User: The target is PTS sugar transporter subunit IIB from Bacillota.

Target sequence: MKIVLICYAGMSTSLLVNKMKKVAEERNLVLDIDAYAASEIHDVLDSVDVVLLGPQARYALNEVKKITDPKGIPAAVIDSVVYGLMNAKAVLDMALELIQNK

Starting antibody Fv, numbered sequentially along each chain: VH: QVQLVQSGAEVKKPGASVKVSCKASGYTDNIDVIHWVRQAPGQGLEWMGRILPVIDSTKYAPRLQDRVTMTRDTSTSTVYMELSSLRSEDTAVYYCARKEIKTGTFYWGQGTTVTVSS VL: DVVMTQSPLSLPVTLGQPASISCKSSQSVRYSDTISYLHWFQQRPGQSPRRLIYQASNRDSGVPDRFSGSGSGTDFTLKISRVEAEDVGVYYCMQTRHDPYTFGQGTRLEIK

This is the structural model for those sequences.
Amino acid sequence: MKIVLICYAGMSTSLLVNKMKKVAEERNLVLDIDAYAASEIHDVLDSVDVVLLGPQARYALNEVKKITDPKGIPAAVIDSVVYGLMNAKAVLDMALELIQNK
Amino acid sequence: QVQLVQSGAEVKKPGASVKVSCKASGYTDNIDVIHWVRQAPGQGLEWMGRILPVIDSTKYAPRLQDRVTMTRDTSTSTVYMELSSLRSEDTAVYYCARKEIKTGTFYWGQGTTVTVSS
Amino acid sequence: DVVMTQSPLSLPVTLGQPASISCKSSQSVRYSDTISYLHWFQQRPGQSPRRLIYQASNRDSGVPDRFSGSGSGTDFTLKISRVEAEDVGVYYCMQTRHDPYTFGQGTRLEIK
Repeated sequence: MKIVLICYAGMSTSLLVNKMKKVAEERNLVLDIDAYAASEIHDVLDSVDVVLLGPQARYALNEVKKITDPKGIPAAVIDSVVYGLMNAKAVLDMALELIQNK
Repeated sequence: QVQLVQSGAEVKKPGASVKVSCKASGYTDNIDVIHWVRQAPGQGLEWMGRILPVIDSTKYAPRLQDRVTMTRDTSTSTVYMELSSLRSEDTAVYYCARKEIKTGTFYWGQGTTVTVSS
Repeated sequence: DVVMTQSPLSLPVTLGQPASISCKSSQSVRYSDTISYLHWFQQRPGQSPRRLIYQASNRDSGVPDRFSGSGSGTDFTLKISRVEAEDVGVYYCMQTRHDPYTFGQGTRLEIK
């Protein structure tokens, strides 16, 4: 199962991704979690289950949905407080909730 | 093949509670969602709520939210639905249904008949 | 709550003939331009429900190809191209776009 984060160019999301991977390990979940720039989304969506956008990438939500919606991939923007606190549990929970609603 | 096995039939008096179990038999891989659906005699299906056991996340139908509780025991791959303050209109067959996240496949339990009579 | 309205509620069908069941929602259940969160279930007499169609038109594994679903937004149709004796039962549509999830009233299919 694959979770993709879309970041604003030059923003470090590797820490958030690593924290999310640690939470997944603690829960005994096998998850593939990666971050990409919005410009890369066309190249990476073939096996993606959910797309989460950082709040600074909110401007890209409609363009992302033009690609994800035909493929049935949920896409949503991470709450700015959750993102700013690097709350990996809340971000992962958001991803899992979106996937379960598919 | 995964099967969902529910606890046996129950007869309850008004005002009591009932707790129905739903256990996955066979290998299961994890982050599936469990729905609870009931069906009164001769009537249609009613969604009661769901639990996402991996994060202990629950969502209940508003009509039932004050009386229903869904819980999990991850060590036994079992979820529970408890309905309190039972009334005669709660007489129904109660189903658990598991949506497997990888495939989207639904698996249904055999149903548990709950009879509420005075 | 999103109200799901099925018609007809009773559907007597001659064996081997087609059947069609309508489901209409009080609000759009569309997720995207191509996906609606509308599903079809079959309940044979004395059995647990079984999903036939998910997201309006996708047939579940092991469901015969005589079952097909169509529609989007608020109007959906389940078709059985050639009714067989094993198709007797009650058919429900269900939406999962809005909380709470809701079922239609059911359509009872019988062989006349």

Model: All structures and binding effects here are computed predictions, not measurements.

User: True or false: the variant with VH isoleucine 101 to tyrosine and VH glycine 104 to glutamine binds less tightly than the starting design.

Model: False; it is predicted to bind more tightly, and becomes the parent. VH Tyr101 keeps the contact with target Met1, trades Gln100 for Ile99, and hydrogen-bonds to Asp49, which isoleucine's side chain cannot do. VH Gln104 only grazes target Lys102, so tyrosine is the likelier contributor, though neither substitution is tested alone.

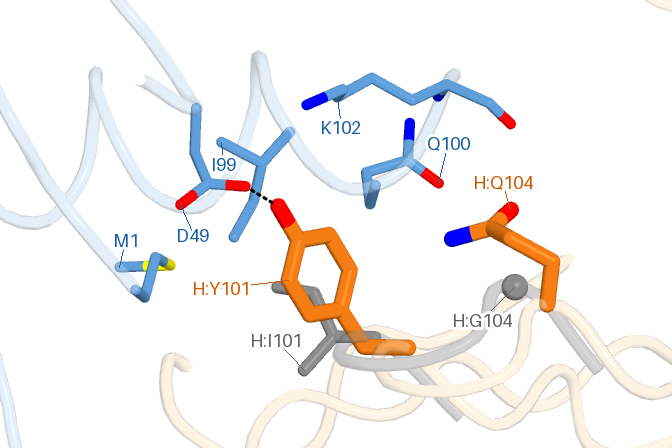
VH isoleucine 101 to tyrosine and glycine 104 to glutamine, with old side chains gray, new ones orange, and target Met1, Asp49, Ile99 and Lys102 blue. These views use one predicted model apiece and draw its polar contacts as dashes; only those that persist from model to model count as bonds in the text.

User: Does VH glutamine 104 to tyrosine with VL tyrosine 31 to arginine weaken or strengthen binding?

Model: It greatly weakens predicted binding. In the parent, VL Tyr31 lies against target Asp69 and Gly72 and hydrogen-bonds to the Ile73 backbone. The variant cannot be placed reliably, so losing that ring is only one possible cause.

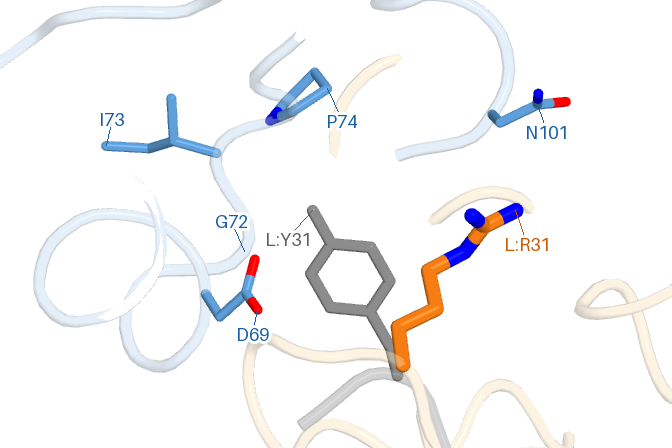
VL tyrosine 31 to arginine, overlaid on the parent's pose near target Asp69, Gly72 and Ile73.

User: True or false: VH leucine 52 to histidine with VL isoleucine 35 to histidine would cost some binding.

Model: True; the predicted loss is large. VH Leu52 rests on target Leu96 and Gln100, and VL Ile35 on target Lys71. Polar rings may suit these contacts poorly, but no dependable structure emerges.

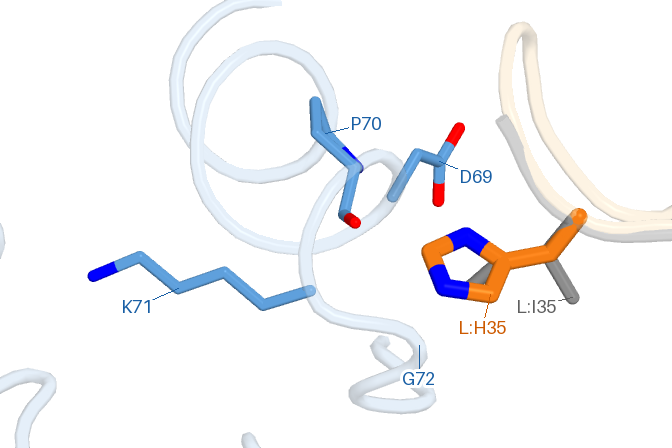
VL isoleucine 35 to histidine, overlaid on the parent's pose near target Pro70, Lys71 and Gly72.

User: Evaluate VH tyrosine 101 to isoleucine with VL serine 32 to lysine: better, worse or equivalent?

Model: Equivalent in the predictions, so the parent stays. VH Ile101 loses target Asp49, while VL Lys32 replaces serine's bond to the target Asp69 backbone with a salt bridge and also bonds to the Ile73 backbone. A loss and a gain may cancel.

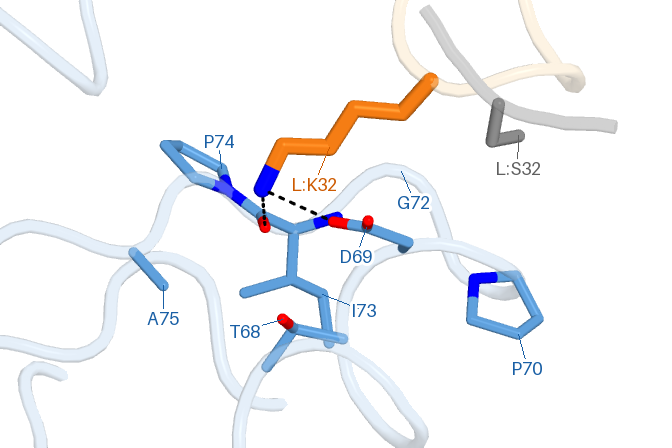
VL serine 32 to lysine, beside target Asp69, Gly72 and Ile73.

User: What would you anticipate from VH aspartate 29 to phenylalanine with VH valine 33 to alanine?

Model: A predicted improvement, and both carry forward. VH Val33 only brushes target Gln100, whereas the backbones of VH Ala33 and Ile31 now hydrogen-bond to it, although VH Arg50 lets go of it. The smaller side chain may let the loop settle closer. VH position 29 makes no steady contact either way, so any contribution is presumably indirect.

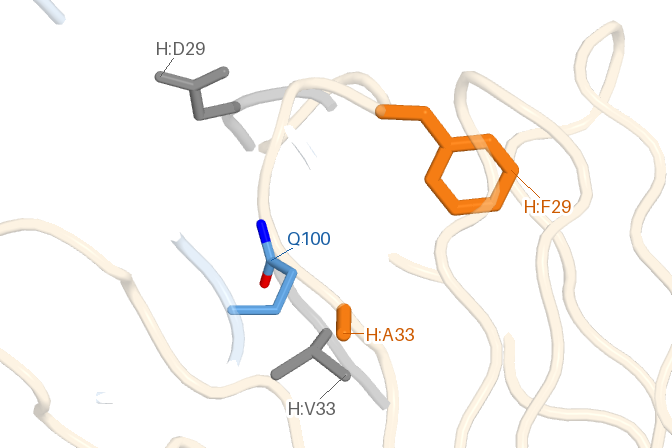
VH valine 33 to alanine and aspartate 29 to phenylalanine, with target Gln100.

User: True or false: the variant with VH alanine 33 to serine and VH tyrosine 101 to leucine binds less tightly than the parent.

Model: True, as modelled. VH Ser33 still hydrogen-bonds to target Gln100. VH Leu101 keeps target Met1 and Ile99 but loses Asp49, perhaps because it lacks tyrosine's reach and polar tip.

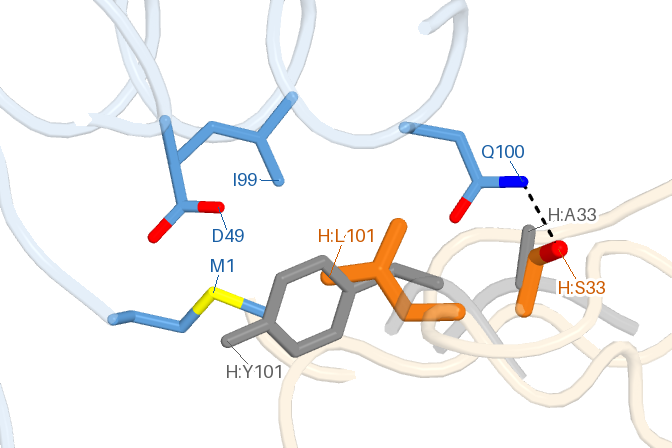
VH tyrosine 101 to leucine and alanine 33 to serine, with target Met1, Asp49, Ile99 and Gln100.

User: Does VH tyrosine 101 to leucine with VL isoleucine 35 to valine weaken or strengthen binding?

Model: It weakens computed binding. Target Asp49 is lost again, and the shorter VL Val35 gives up light contact with target Pro70 through Gly72. Hydrogen bonds to target Asp69, Pro70 and Gln100 also disappear, so both substitutions may matter.

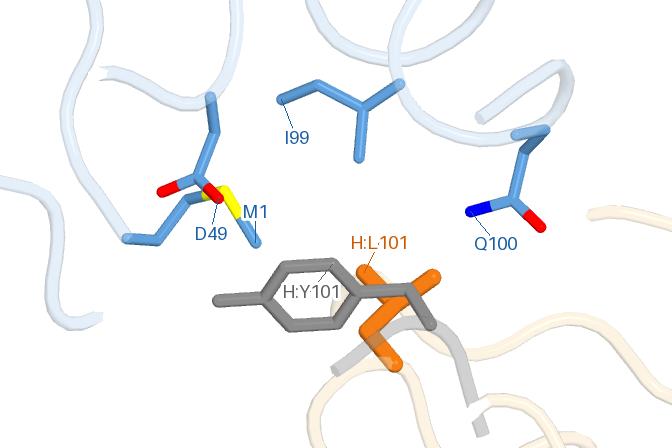
VH tyrosine 101 to leucine, beside target Met1, Asp49 and Ile99.

User: True or false: VL serine 32 to arginine with VL isoleucine 35 to valine would cost some binding.

Model: True, a loss is predicted. VL Arg32 forms a salt bridge with target Asp69 but forfeits serine's bond to its backbone, and VL Val35 again falls short of the target loop. The charge pair apparently fails to compensate.

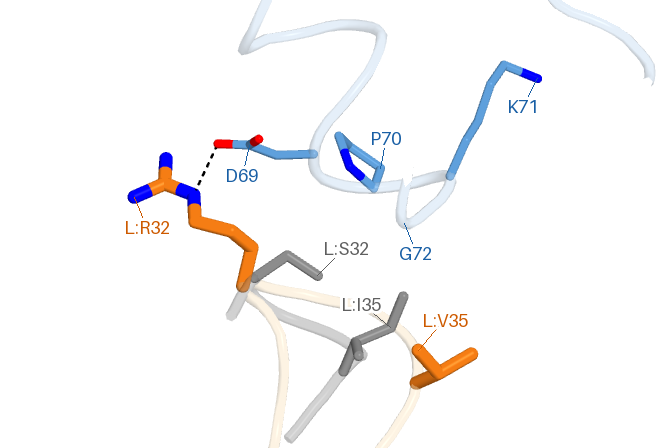
VL serine 32 to arginine and isoleucine 35 to valine, along target Asp69 through Gly72.

User: Evaluate VL serine 32 to arginine with VL tyrosine 101 to glycine: better, worse or equivalent?

Model: Worse, by prediction. VL Arg32 again pairs with target Asp69 but sits near Lys65, which may repel it. VL Gly101 also removes the ring's faint contact with target Gln100.

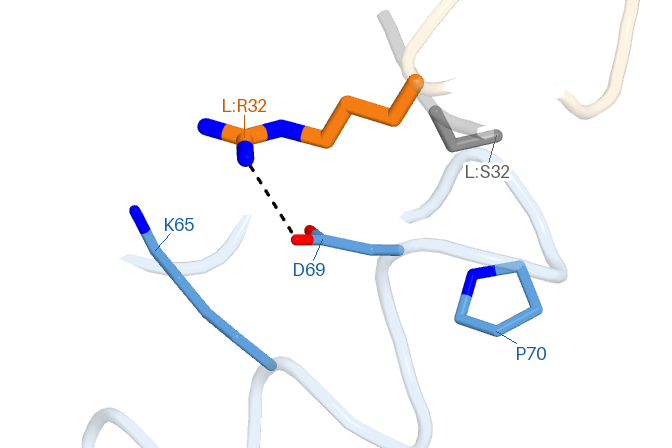
VL serine 32 to arginine, near target Lys65, Asp69 and Pro70.

User: What would you anticipate from VH isoleucine 55 to tyrosine with VL tyrosine 31 to serine?

Model: A steep predicted decline, with no trustworthy pose. VH Ile55 lies against target Asp93 and Glu97, where a ring might crowd the helix. At VL position 31, serine is probably too short to reach the target Ile73 backbone.

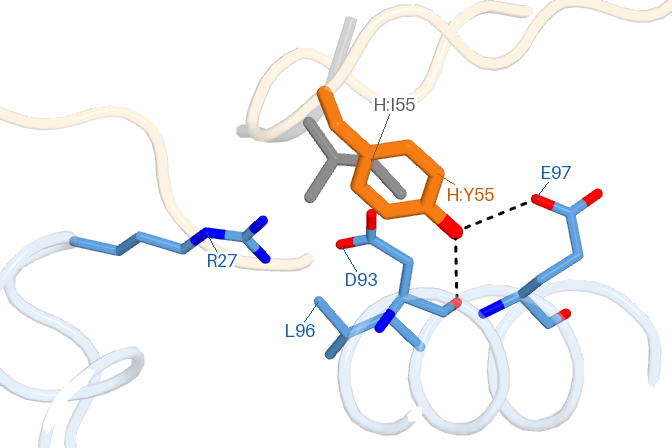
VH isoleucine 55 to tyrosine, with target Asp93, Leu96 and Glu97.

User: True or false: the variant with VH serine 57 to lysine and VH tyrosine 101 to valine binds less tightly than the parent.

Model: True, it is expected to. VH Lys57 turns a hydrogen bond with target Glu97 into a salt bridge, but VH Val101 misses target Asp49 and VH Leu52 leaves target Leu96. The lost packing may outweigh the added charge pair.

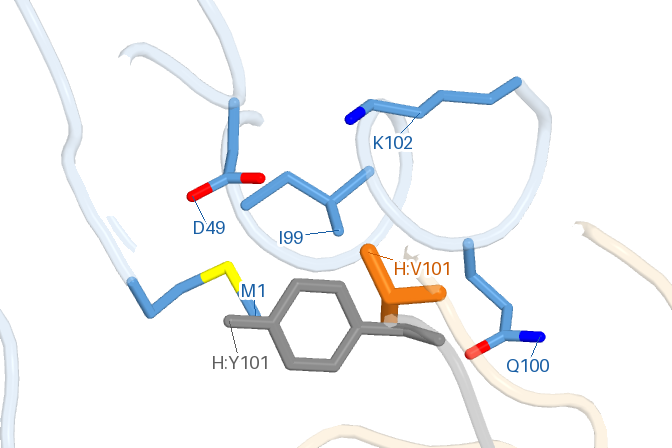
VH tyrosine 101 to valine, near target Met1, Asp49 and Ile99.

User: Does VH alanine 33 to valine with VL glutamine 55 to lysine weaken or strengthen binding?

Model: Neither; predicted binding is steady, and the parent stays. VH Val33 leans on target Gln100 as the two backbone bonds to it disappear, while VH Tyr101 regains its bond to target Asp49. VL Lys55 newly skims target Lys102. Alanine therefore seems dispensable in this combination.

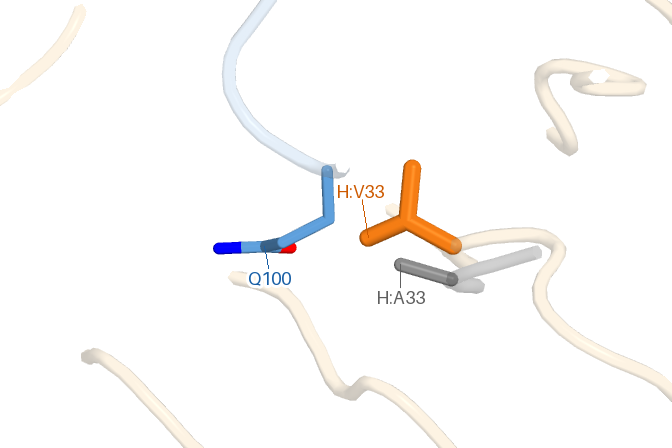
VH alanine 33 to valine, beside target Gln100.

User: True or false: VH aspartate 32 to glutamate with VH arginine 50 to glycine would cost some binding.

Model: True; much of the computed binding is lost, and the pose is uncertain. VH Asp32 hardly meets target Gln100, whereas VH Arg50 forms a salt bridge with target Glu97, making its removal the stronger suspect.

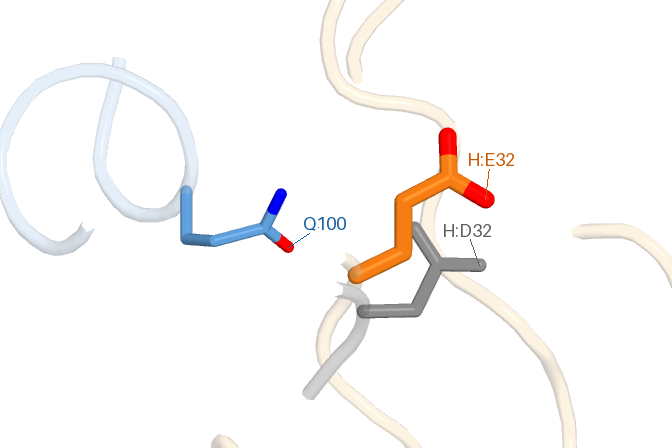
VH aspartate 32 to glutamate, with target Gln100.

User: Evaluate VH isoleucine 31 to valine with VH glutamine 104 to glycine: better, worse or equivalent?

Model: Better in the predictions, and this becomes the parent. VH Val31 keeps target Met1, Leu29 and Leu96 and the bond to Gln100, and adds Ile99, suggesting a snugger fit in this hydrophobic patch. VH Gly104 gives up contact with target Lys102. Their contributions cannot be separated.

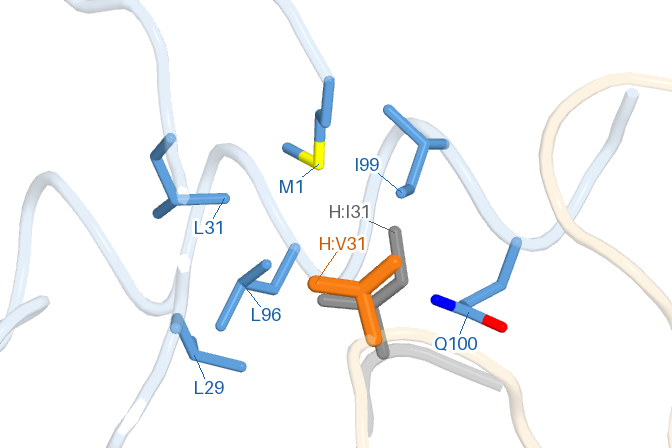
VH isoleucine 31 to valine, among target Met1, Leu29, Leu96 and Ile99.

User: What would you anticipate from VH arginine 50 to alanine with VH lysine 99 to glutamate?

Model: A large predicted decline. The salt bridge from VH Arg50 to target Glu97 goes, as do the bonds from VH Lys99 to the target Gln100 and Lys102 backbones. Both new residues meet target Met11 in a different pose, suggesting that one or both positive charges anchor the original one.

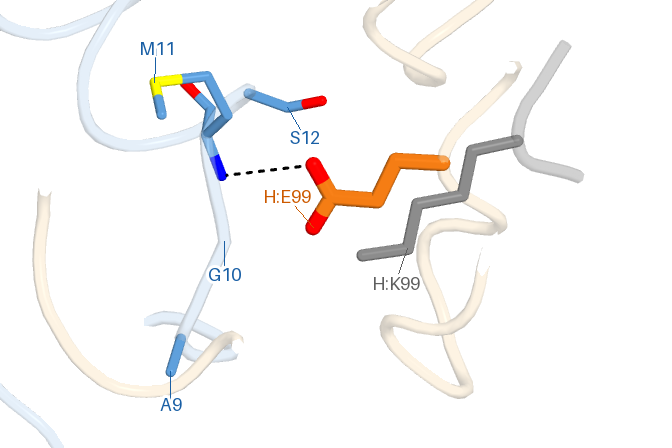
VH lysine 99 to glutamate, with the parent overlaid on the new pose near target Gly10, Met11 and Ser12.

User: True or false: the variant with VH arginine 50 to asparagine and VL threonine 96 to leucine binds less tightly than the parent.

Model: True, far less tightly as modelled. The short, neutral VH Asn50 loses target Glu97, and VL Leu96 loses a slight contact with target Asn101. Bonds to the target Ile73 and Gln100 backbones also vanish. Every replacement of VH Arg50 fares badly, though always alongside another substitution.

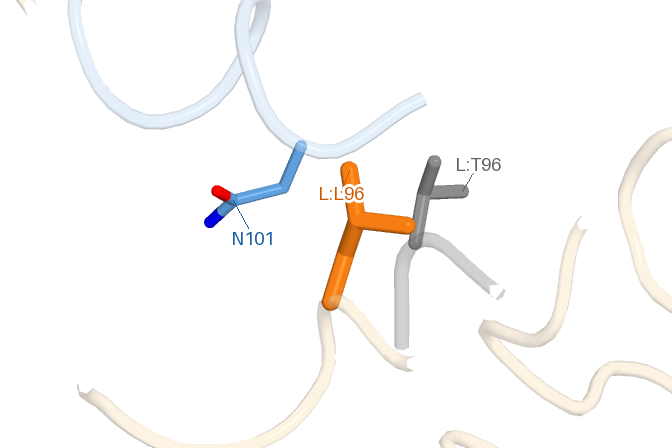
VL threonine 96 to leucine, beside target Asn101.

User: Does VL serine 32 to tyrosine with VL threonine 96 to tyrosine weaken or strengthen binding?

Model: It sharply weakens predicted binding. VL Tyr32 touches target Asp69 without serine's hydrogen bond, and VL Tyr96 meets target Lys102 instead of Asn101. Bonds to target Ile73 and Gln100 are lost too, so the added bulk may disturb the fit.

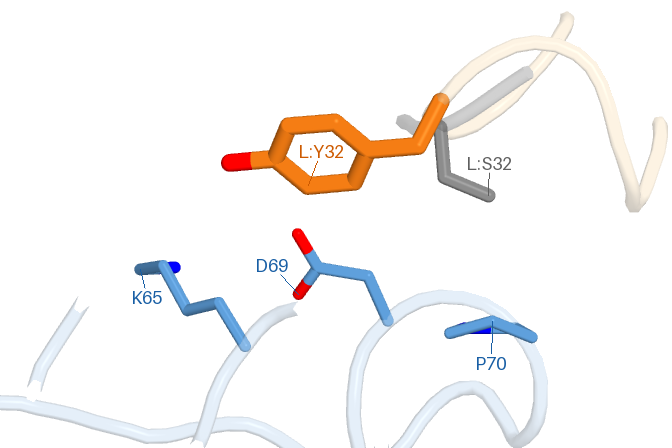
VL serine 32 to tyrosine, near target Lys65, Asp69 and Pro70.

User: True or false: VH lysine 99 to leucine with VL tyrosine 37 to histidine would cost some binding.

Model: True; a large loss is predicted. VH Leu99 lacks the amine that bonds to the target Gln100 and Lys102 backbones. VL His37 keeps target Lys102 and adds a bond to the Asn101 backbone, apparently too little to compensate.

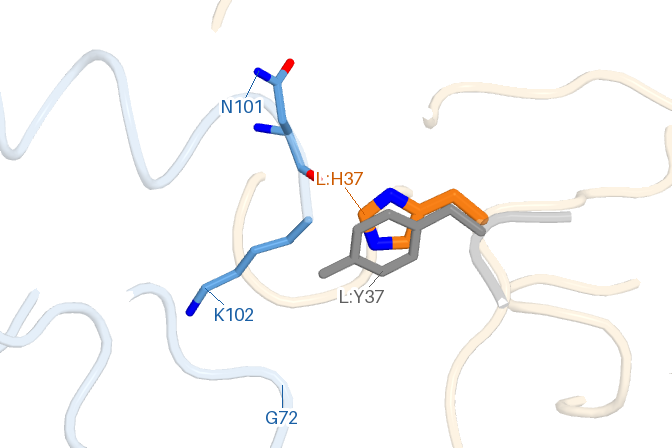
VL tyrosine 37 to histidine, beside target Asn101 and Lys102.

User: Which design is best overall, and what does this target want?

Model: The best is predicted to bind far better than the start, and differs from it by VH Phe29, Val31, Ala33 and Tyr101: VH: QVQLVQSGAEVKKPGASVKVSCKASGYTFNVDAIHWVRQAPGQGLEWMGRILPVIDSTKYAPRLQDRVTMTRDTSTSTVYMELSSLRSEDTAVYYCARKEYKTGTFYWGQGTTVTVSS VL: DVVMTQSPLSLPVTLGQPASISCKSSQSVRYSDTISYLHWFQQRPGQSPRRLIYQASNRDSGVPDRFSGSGSGTDFTLKISRVEAEDVGVYYCMQTRHDPYTFGQGTRLEIK

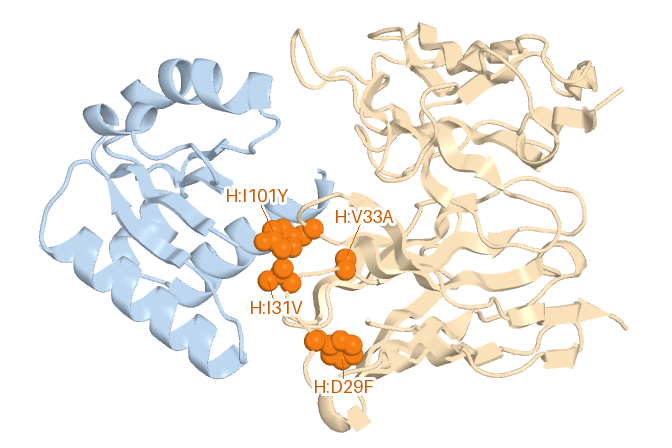
The final complex, with the target pale blue, the binder pale orange, and side chains differing from the start as orange spheres.

The predictions favor a compact hydrophobic residue at VH 31, against target Met1, Leu29, Leu96 and Ile99, and tyrosine at VH 101, reaching target Asp49. Alanine at VH 33 accompanies backbone bonds to target Gln100, though valine can be tolerated. They also favor keeping two positive charges: VH Arg50 for target Glu97 and VH Lys99 for the target's terminal backbone. Aliphatic VH Leu52 and Ile55 cover the target's last helix, while aromatic VL Tyr31 and small, polar VL Ser32 hold the target backbone at Ile73 and Asp69.

With the caution that every substitution comes paired, the predictions disfavor removing those charges or the VL Tyr31 ring, putting leucine or valine at VH 101, shortening VL Ile35, or enlarging VL Thr96. New salt bridges from VH 57 or VL 32 bring no predicted net gain in these variants.